Binder variants against DNA polymerase III subunit delta

The target was DNA polymerase III subunit delta from Enterobacteriaceae, or possibly one domain of it.

Target sequence: MLWPGWSVSEPAAGVIVDRVTPVRQRAGCGARTVTEPLWTARQQLCQALAATLASGDWLALLPILNHEQAAVRLHWLASLLVDAQKRQQGITLVSNPDVWPLLEQLAHSLPAARLQAIAHDVCTCREQLLNVVGVNRELLLTERLLRWEHYLQPGTVSPVSHL

Starting minibinder sequence: SEAARRRRVRYIAEVLARFDLDAIEASGDLEQSIQVQSAQLRIAQIAGNEEGIRTAQEFIRALEQGDKEVIPSAFAFVKEMLRKILG

Predicted starting complex, target first:
Amino acid sequence: MLWPGWSVSEPAAGVIVDRVTPVRQRAGCGARTVTEPLWTARQQLCQALAATLASGDWLALLPILNHEQAAVRLHWLASLLVDAQKRQQGITLVSNPDVWPLLEQLAHSLPAARLQAIAHDVCTCREQLLNVVGVNRELLLTERLLRWEHYLQPGTVSPVSHL
Amino acid sequence: SEAARRRRVRYIAEVLARFDLDAIEASGDLEQSIQVQSAQLRIAQIAGNEEGIRTAQEFIRALEQGDKEVIPSAFAFVKEMLRKILG
């Protein structure tokens, strides 16, 4: 389900910054009590991802992703990875321009094929959370974060089917 | 370093140990069983345990083919691994 309240403001060049709230969301209305927690959570994800790239510790994302709104948080992660793919191709119109330094860090740190495979797997992980009854959220996220970390180690061969 | 590696292995094993492995085993749920074995595989990879890697891969392959008969052996393997790491 796509939540209203994405795109708090749009720069004139068509750059879009999207935020998703977990409940009845609105921007600029009187019922905006839930917007601030989501903005903070997105900032935490971006900060943690930057630290993850520097340290190699992808499991550090678990406390942020392991939330009842994990599907939204995985969507944010996927959008950052797609933006990094755009940066690798010289494309400047991105969904997350407010974190440009992170997008450049992602684009320079991750080989294009591995970035694409992880971005795809993030989407698959999100689909499992939404569609597979009985999936254990924390276990799925733990295994996937370790998988992505392993996939990025030098010398690994990374066919998509073995993620 | 080796010390950093052991700390990371222990941390991840502690995450896995928070799950009710007996309940998952009893459910016979193939997807959750694969998730547990996949987490064990990653612990074995970080620890450099070649036998553990091979054994986990064999269980995952069997579970992906729908073989529920391996579930008790797969969970015995995970529980023994966790016992060795966590005490």

All structures and outcomes below were predicted by a structural model and remain unverified by experiment.

Candidate 1. Binder arginine 8, in helix 1, was changed to leucine. The arginine had formed salt bridges with target Asp57 and Glu149. The prediction: a far worse binder. The model could not place this candidate on the target with confidence, possibly because leucine offered nothing to pair with either carboxylate. The starting design remained the parent.

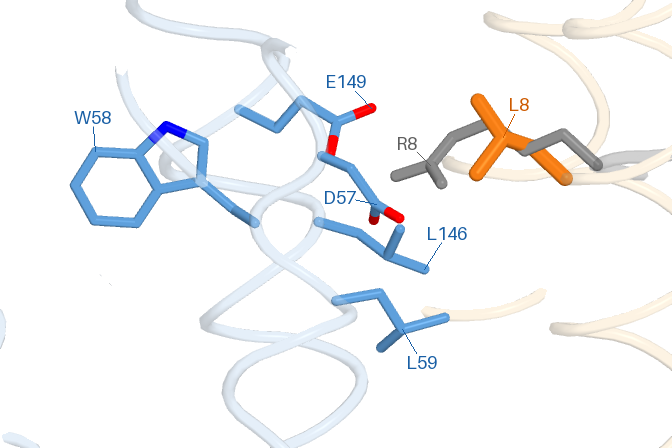
Arginine 8 to leucine, overlaid on the parent's pose near target Asp57, Leu59 and Glu149, with the old side chain gray, the new one orange and target residues blue. These views use one predicted model apiece and draw its polar contacts as dashes; a bond that most other predictions lack is treated as absent in the text.

Candidate 2. Binder glutamine 32, in helix 3, was changed to serine. The glutamine had hydrogen-bonded to the backbone of Gly134, in a target loop. The substitution likely left complex formation unaffected. The shorter Ser32 made no lasting contact with the target, which suggested that the hydrogen bond contributed little. The parent was kept.

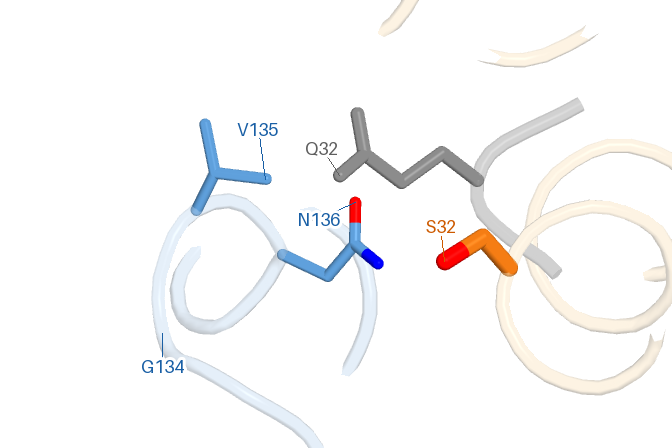
Glutamine 32 to serine, beside target Gly134, Val135 and Asn136.

Candidate 3. Binder asparagine 49, a loop residue with no persistent target contact, was changed to aspartate. Here the substitution raised predicted binding. Asp49 added a negative charge but did not engage the target either, so the contacts did not explain the gain. This candidate became the parent.

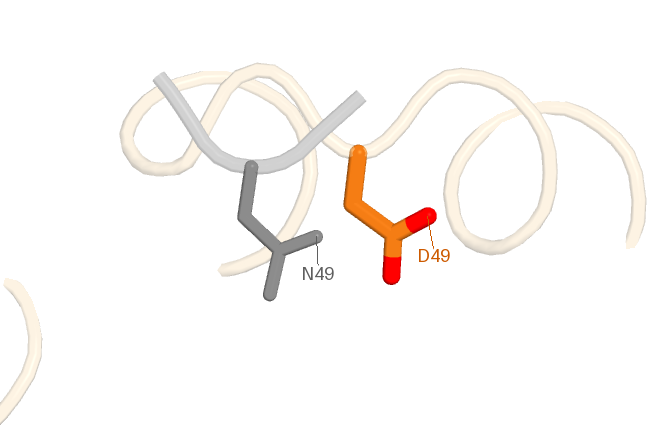
Asparagine 49 to aspartate, with no target residue near enough to be drawn.

Candidate 4. Binder glutamate 31, in helix 3, was changed to histidine. In the parent, the glutamate had hydrogen-bonded to target Gln128. Next to the parent, the variant was predicted to bind about equally well. His31 rested against target Val132 instead, perhaps exchanging one modest contact for another. The substitution was not carried forward.

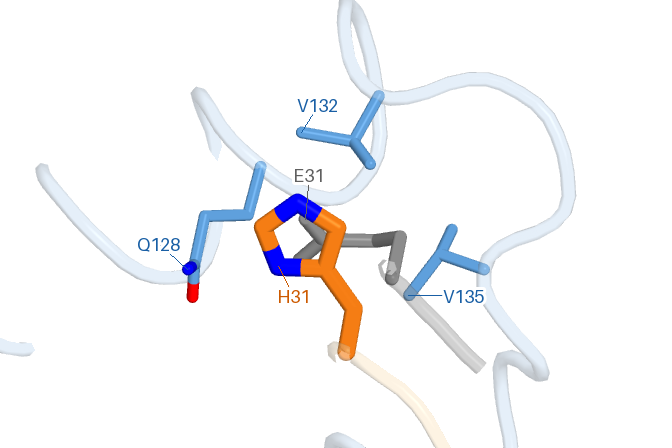
Glutamate 31 to histidine, with target Gln128, Val132 and Val135.

Candidate 5. Binder arginine 8, the salt-bridge partner of target Asp57 and Glu149, was changed to phenylalanine. Relative to the parent, this greatly weakened the modelled association. No reliable arrangement of the complex emerged. A bulky nonpolar ring apparently could not stand in for polar bonds to these acidic residues, and Arg8 stayed.

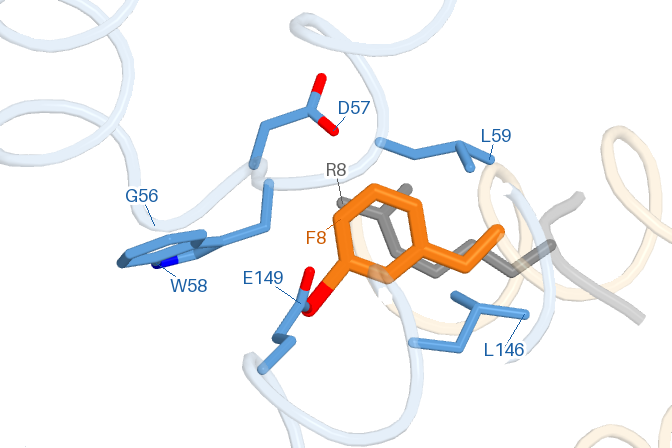
Arginine 8 to phenylalanine, with target Asp57, Leu59, Leu146 and Glu149.

Candidate 6. Binder arginine 8, still paired with target Asp57 and Glu149, was changed to histidine. The computed result: essentially no change in binding. His8 hydrogen-bonded to target Glu149 and lay against Leu59 and Leu146. Elsewhere, binder Tyr11 gained a hydrogen bond to target Glu138, binder Ile12 met target Thr142 and Glu143, and binder Glu31 lost its bond to target Gln128. A ring able both to pack and to hydrogen-bond, helped by the added contacts, may have made up for the lost salt bridges. The parent was retained.

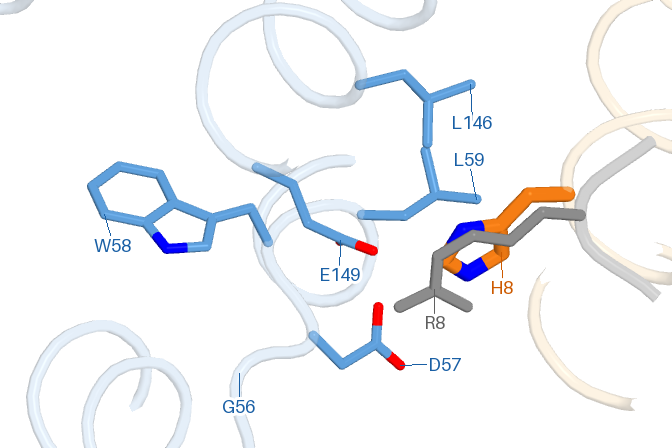
Arginine 8 to histidine, with target Asp57, Leu59, Leu146 and Glu149.

Candidate 7. Binder valine 15, in helix 1, was changed to arginine. The valine had only grazed target Thr142. In the model, the substitution strongly favored complex formation. Arg15 itself just brushed target Leu59, Leu62 and Glu138. Binder Arg8, Phe19 and Gln32 gained packing against target Asp57, Thr142 and Asn136, respectively, while binder Arg18 lost its salt bridge to target Glu138. The longer, polar side chain may have helped the interface settle, but its own light contacts did not explain so large a gain. This candidate became the parent, carrying Arg15 and Asp49.

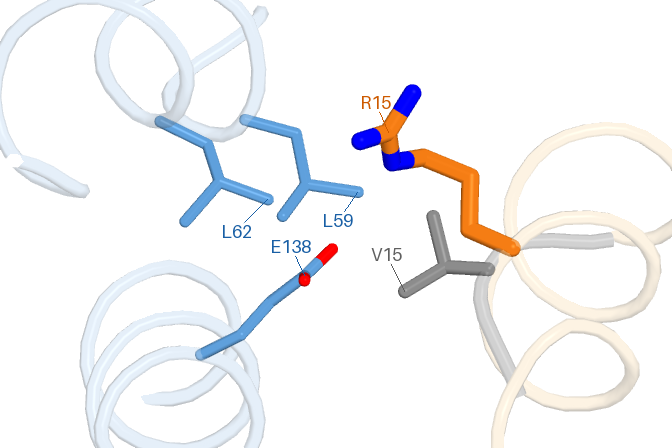
Valine 15 to arginine, with the earlier binder overlaid on the new pose near target Leu59, Leu62 and Glu138.

Candidate 8. Binder arginine 42, in helix 3, was changed to glutamate. The arginine had lain against target Leu146, Arg147 and His150, with its positive charge close to that of Arg147. Here the charge reversal lowered predicted binding. Glu42 still touched target Leu146 and His150, but lost the packing against Arg147 and sat near the negative Glu149. It probably traded one repulsion for another while covering less surface. Arg42 was kept.

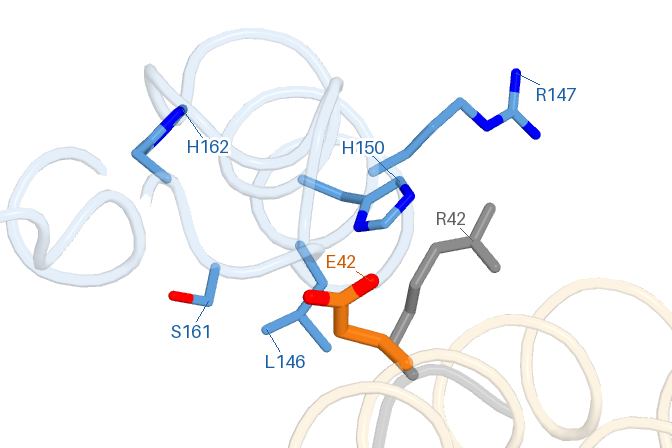
Arginine 42 to glutamate, with target Leu146, Arg147 and His150.

Candidate 9. Binder arginine 8 was changed to asparagine. The arginine had pressed against target Asp57 and formed salt bridges with it and with Glu149. Compared with the parent, the variant was predicted to bind far worse. Asn8 scarcely reached target Glu149, and the binder shifted position. Binder Arg15 gained a salt bridge to target Glu138, but binder Phe19 and Gln35 lost their packing against target Thr142 and Glu143, respectively. Polarity alone seemed insufficient here, with asparagine probably too short to hold Glu149 as arginine and histidine had. The parent stood.

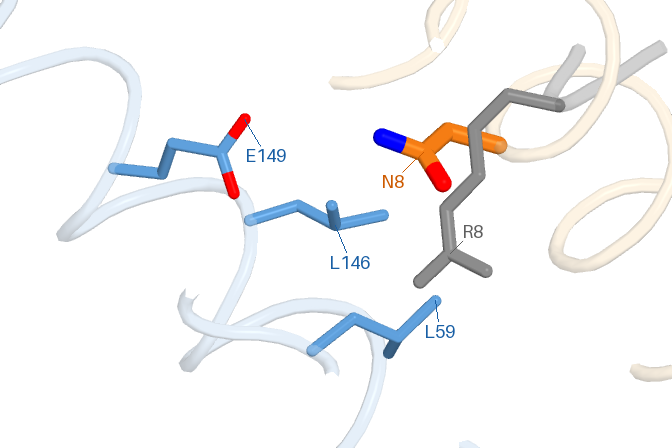
Arginine 8 to asparagine, with the earlier binder overlaid on the new pose near target Leu59, Leu146 and Glu149.

Candidate 10. Binder glutamine 45, which leaned on target His150 from helix 3, was changed to asparagine. Relative to the parent, this did not appreciably alter the computed association. Asn45 still lay against His150, so the shorter amide appeared to serve the same role. Gln45 was retained.

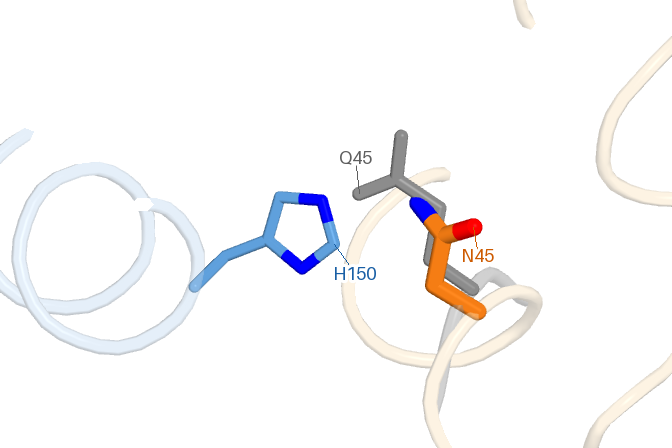
Glutamine 45 to asparagine, beside target His150.

Candidate 11. Binder isoleucine 12, in helix 1, was changed to leucine. The isoleucine had made a nonpolar contact with target Leu146. The prediction: no real change in binding. Leu12 kept that contact, although binder Tyr11 lost its packing against target Leu59. The site seemed to accept either branching pattern, and the parent was unchanged.

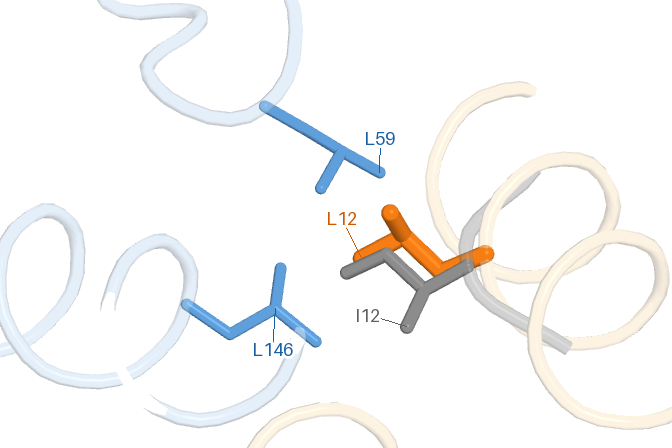
Isoleucine 12 to leucine, with target Leu59 and Leu146.

Candidate 12. Binder alanine 39, in helix 3, was changed to isoleucine. The alanine had made only glancing contact with target Glu143 and Leu146. The substitution likely favored complex formation. Ile39 fitted against target Thr142, Glu143 and Leu146. Binder Arg15 also gained a salt bridge to target Glu138, while binder Phe19 lost its packing against target Thr142. The larger hydrophobic side chain probably filled space along the target helix that a methyl group had left open. This candidate became the parent, adding Ile39 to Arg15 and Asp49.

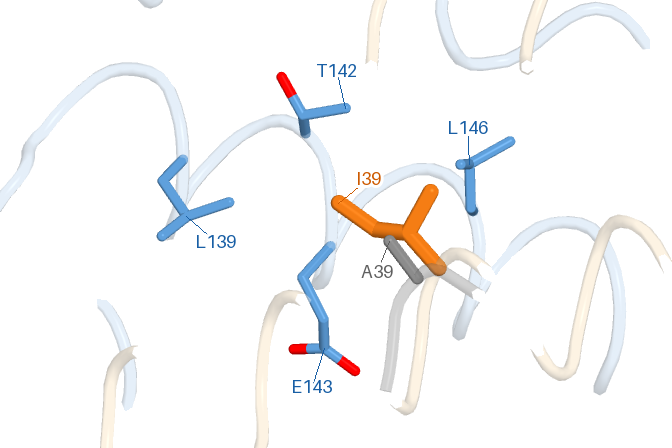
Alanine 39 to isoleucine, with target Leu139, Thr142, Glu143 and Leu146.

Candidate 13. Binder isoleucine 12, still resting on target Leu146, was changed to methionine. Here the substitution kept predicted binding steady. Met12 covered the same leucine, and binder Ser38 gained a hydrogen bond to target Glu143. As with leucine, hydrophobic character appeared to matter more than exact shape. Ile12 stayed.

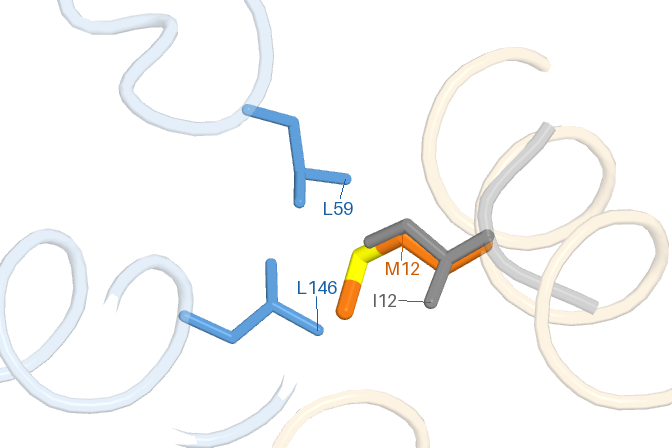
Isoleucine 12 to methionine, with target Leu59 and Leu146.

Candidate 14. Binder tyrosine 11, in helix 1, was changed to arginine. The tyrosine had packed against target Leu59. Next to the parent, the variant was expected to bind about as well. Arg11 formed a salt bridge with target Asp57 instead, and binder Arg15 gained packing against target Leu62 and Thr142. These contacts may have roughly balanced the loss of the aromatic ring. The substitution was not adopted.

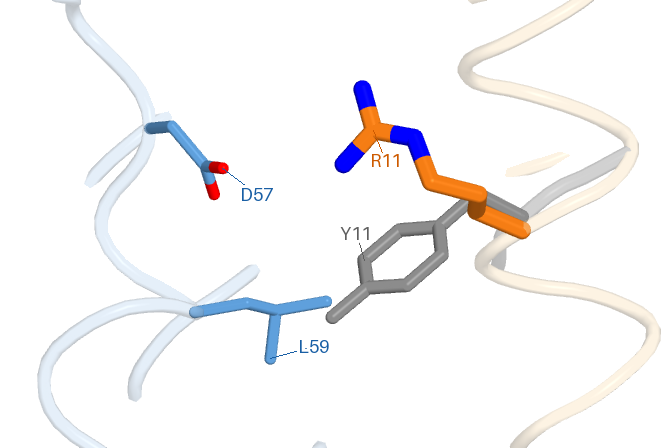
Tyrosine 11 to arginine, with target Asp57 and Leu59.

Candidate 15. Binder arginine 15, now in a salt bridge with target Glu138, was changed to glutamine. Relative to the parent, this left the modelled association about the same. Gln15 only skimmed target Leu59, while binder Arg18 resumed its salt bridge to target Glu138. A positive charge at position 15 therefore seemed dispensable in this parent, perhaps because Arg18 could take over the pairing. Arg15 was kept.

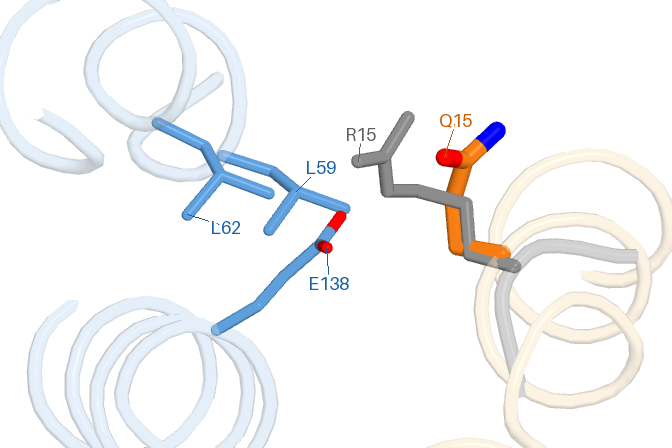
Arginine 15 to glutamine, with target Leu59, Leu62 and Glu138.

Candidate 16. Binder glutamate 64, in helix 4 and without any stable target contact, was changed to serine. The computed outcome: no appreciable change in binding. Ser64 likewise formed no lasting contact, consistent with a position outside the interface. The parent was retained.

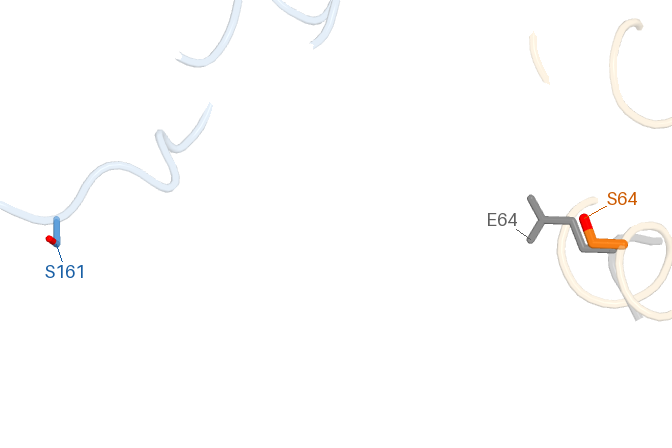
Glutamate 64 to serine, with target Ser161.

The best design overall was candidate 12, which combined valine 15 to arginine, alanine 39 to isoleucine and asparagine 49 to aspartate. It was predicted to bind far better than the starting design, and its interface was modelled with confidence.

Final sequence: SEAARRRRVRYIAERLARFDLDAIEASGDLEQSIQVQSIQLRIAQIAGDEEGIRTAQEFIRALEQGDKEVIPSAFAFVKEMLRKILG

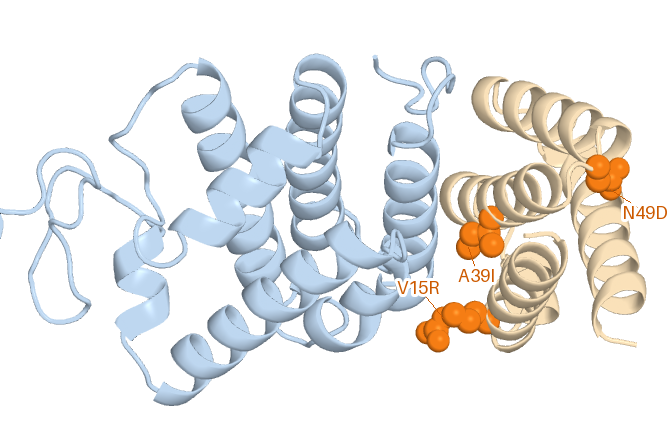
The whole final complex, with the target pale blue, the binder pale orange and the side chains that differ from the start as orange spheres.

The predictions favored a binder that set helices 1 and 3 against target Leu59, Leu139 and Leu146 and paired with the acidic residues around them. In binder helix 1, position 8 called for a side chain able to bond to target Glu149, either arginine or histidine. Position 12 accepted isoleucine, leucine or methionine, and position 11 tyrosine or arginine. Position 15 favored a long polar side chain, with arginine far ahead of valine and glutamine later matching arginine.

In binder helix 3, the predictions favored the hydrophobic bulk of isoleucine at 39 and arginine at 42. Binder Gln35 and Val36, with loop residue Phe19, covered target Leu139 but were never varied. Binder positions 31, 32, 45 and 64 tolerated the substitutions tried, and aspartate was preferred at 49 for no evident structural reason. The choices to avoid, according to the model, were leucine, phenylalanine or asparagine at 8, glutamate at 42, and a return to the small residues at 15 and 39.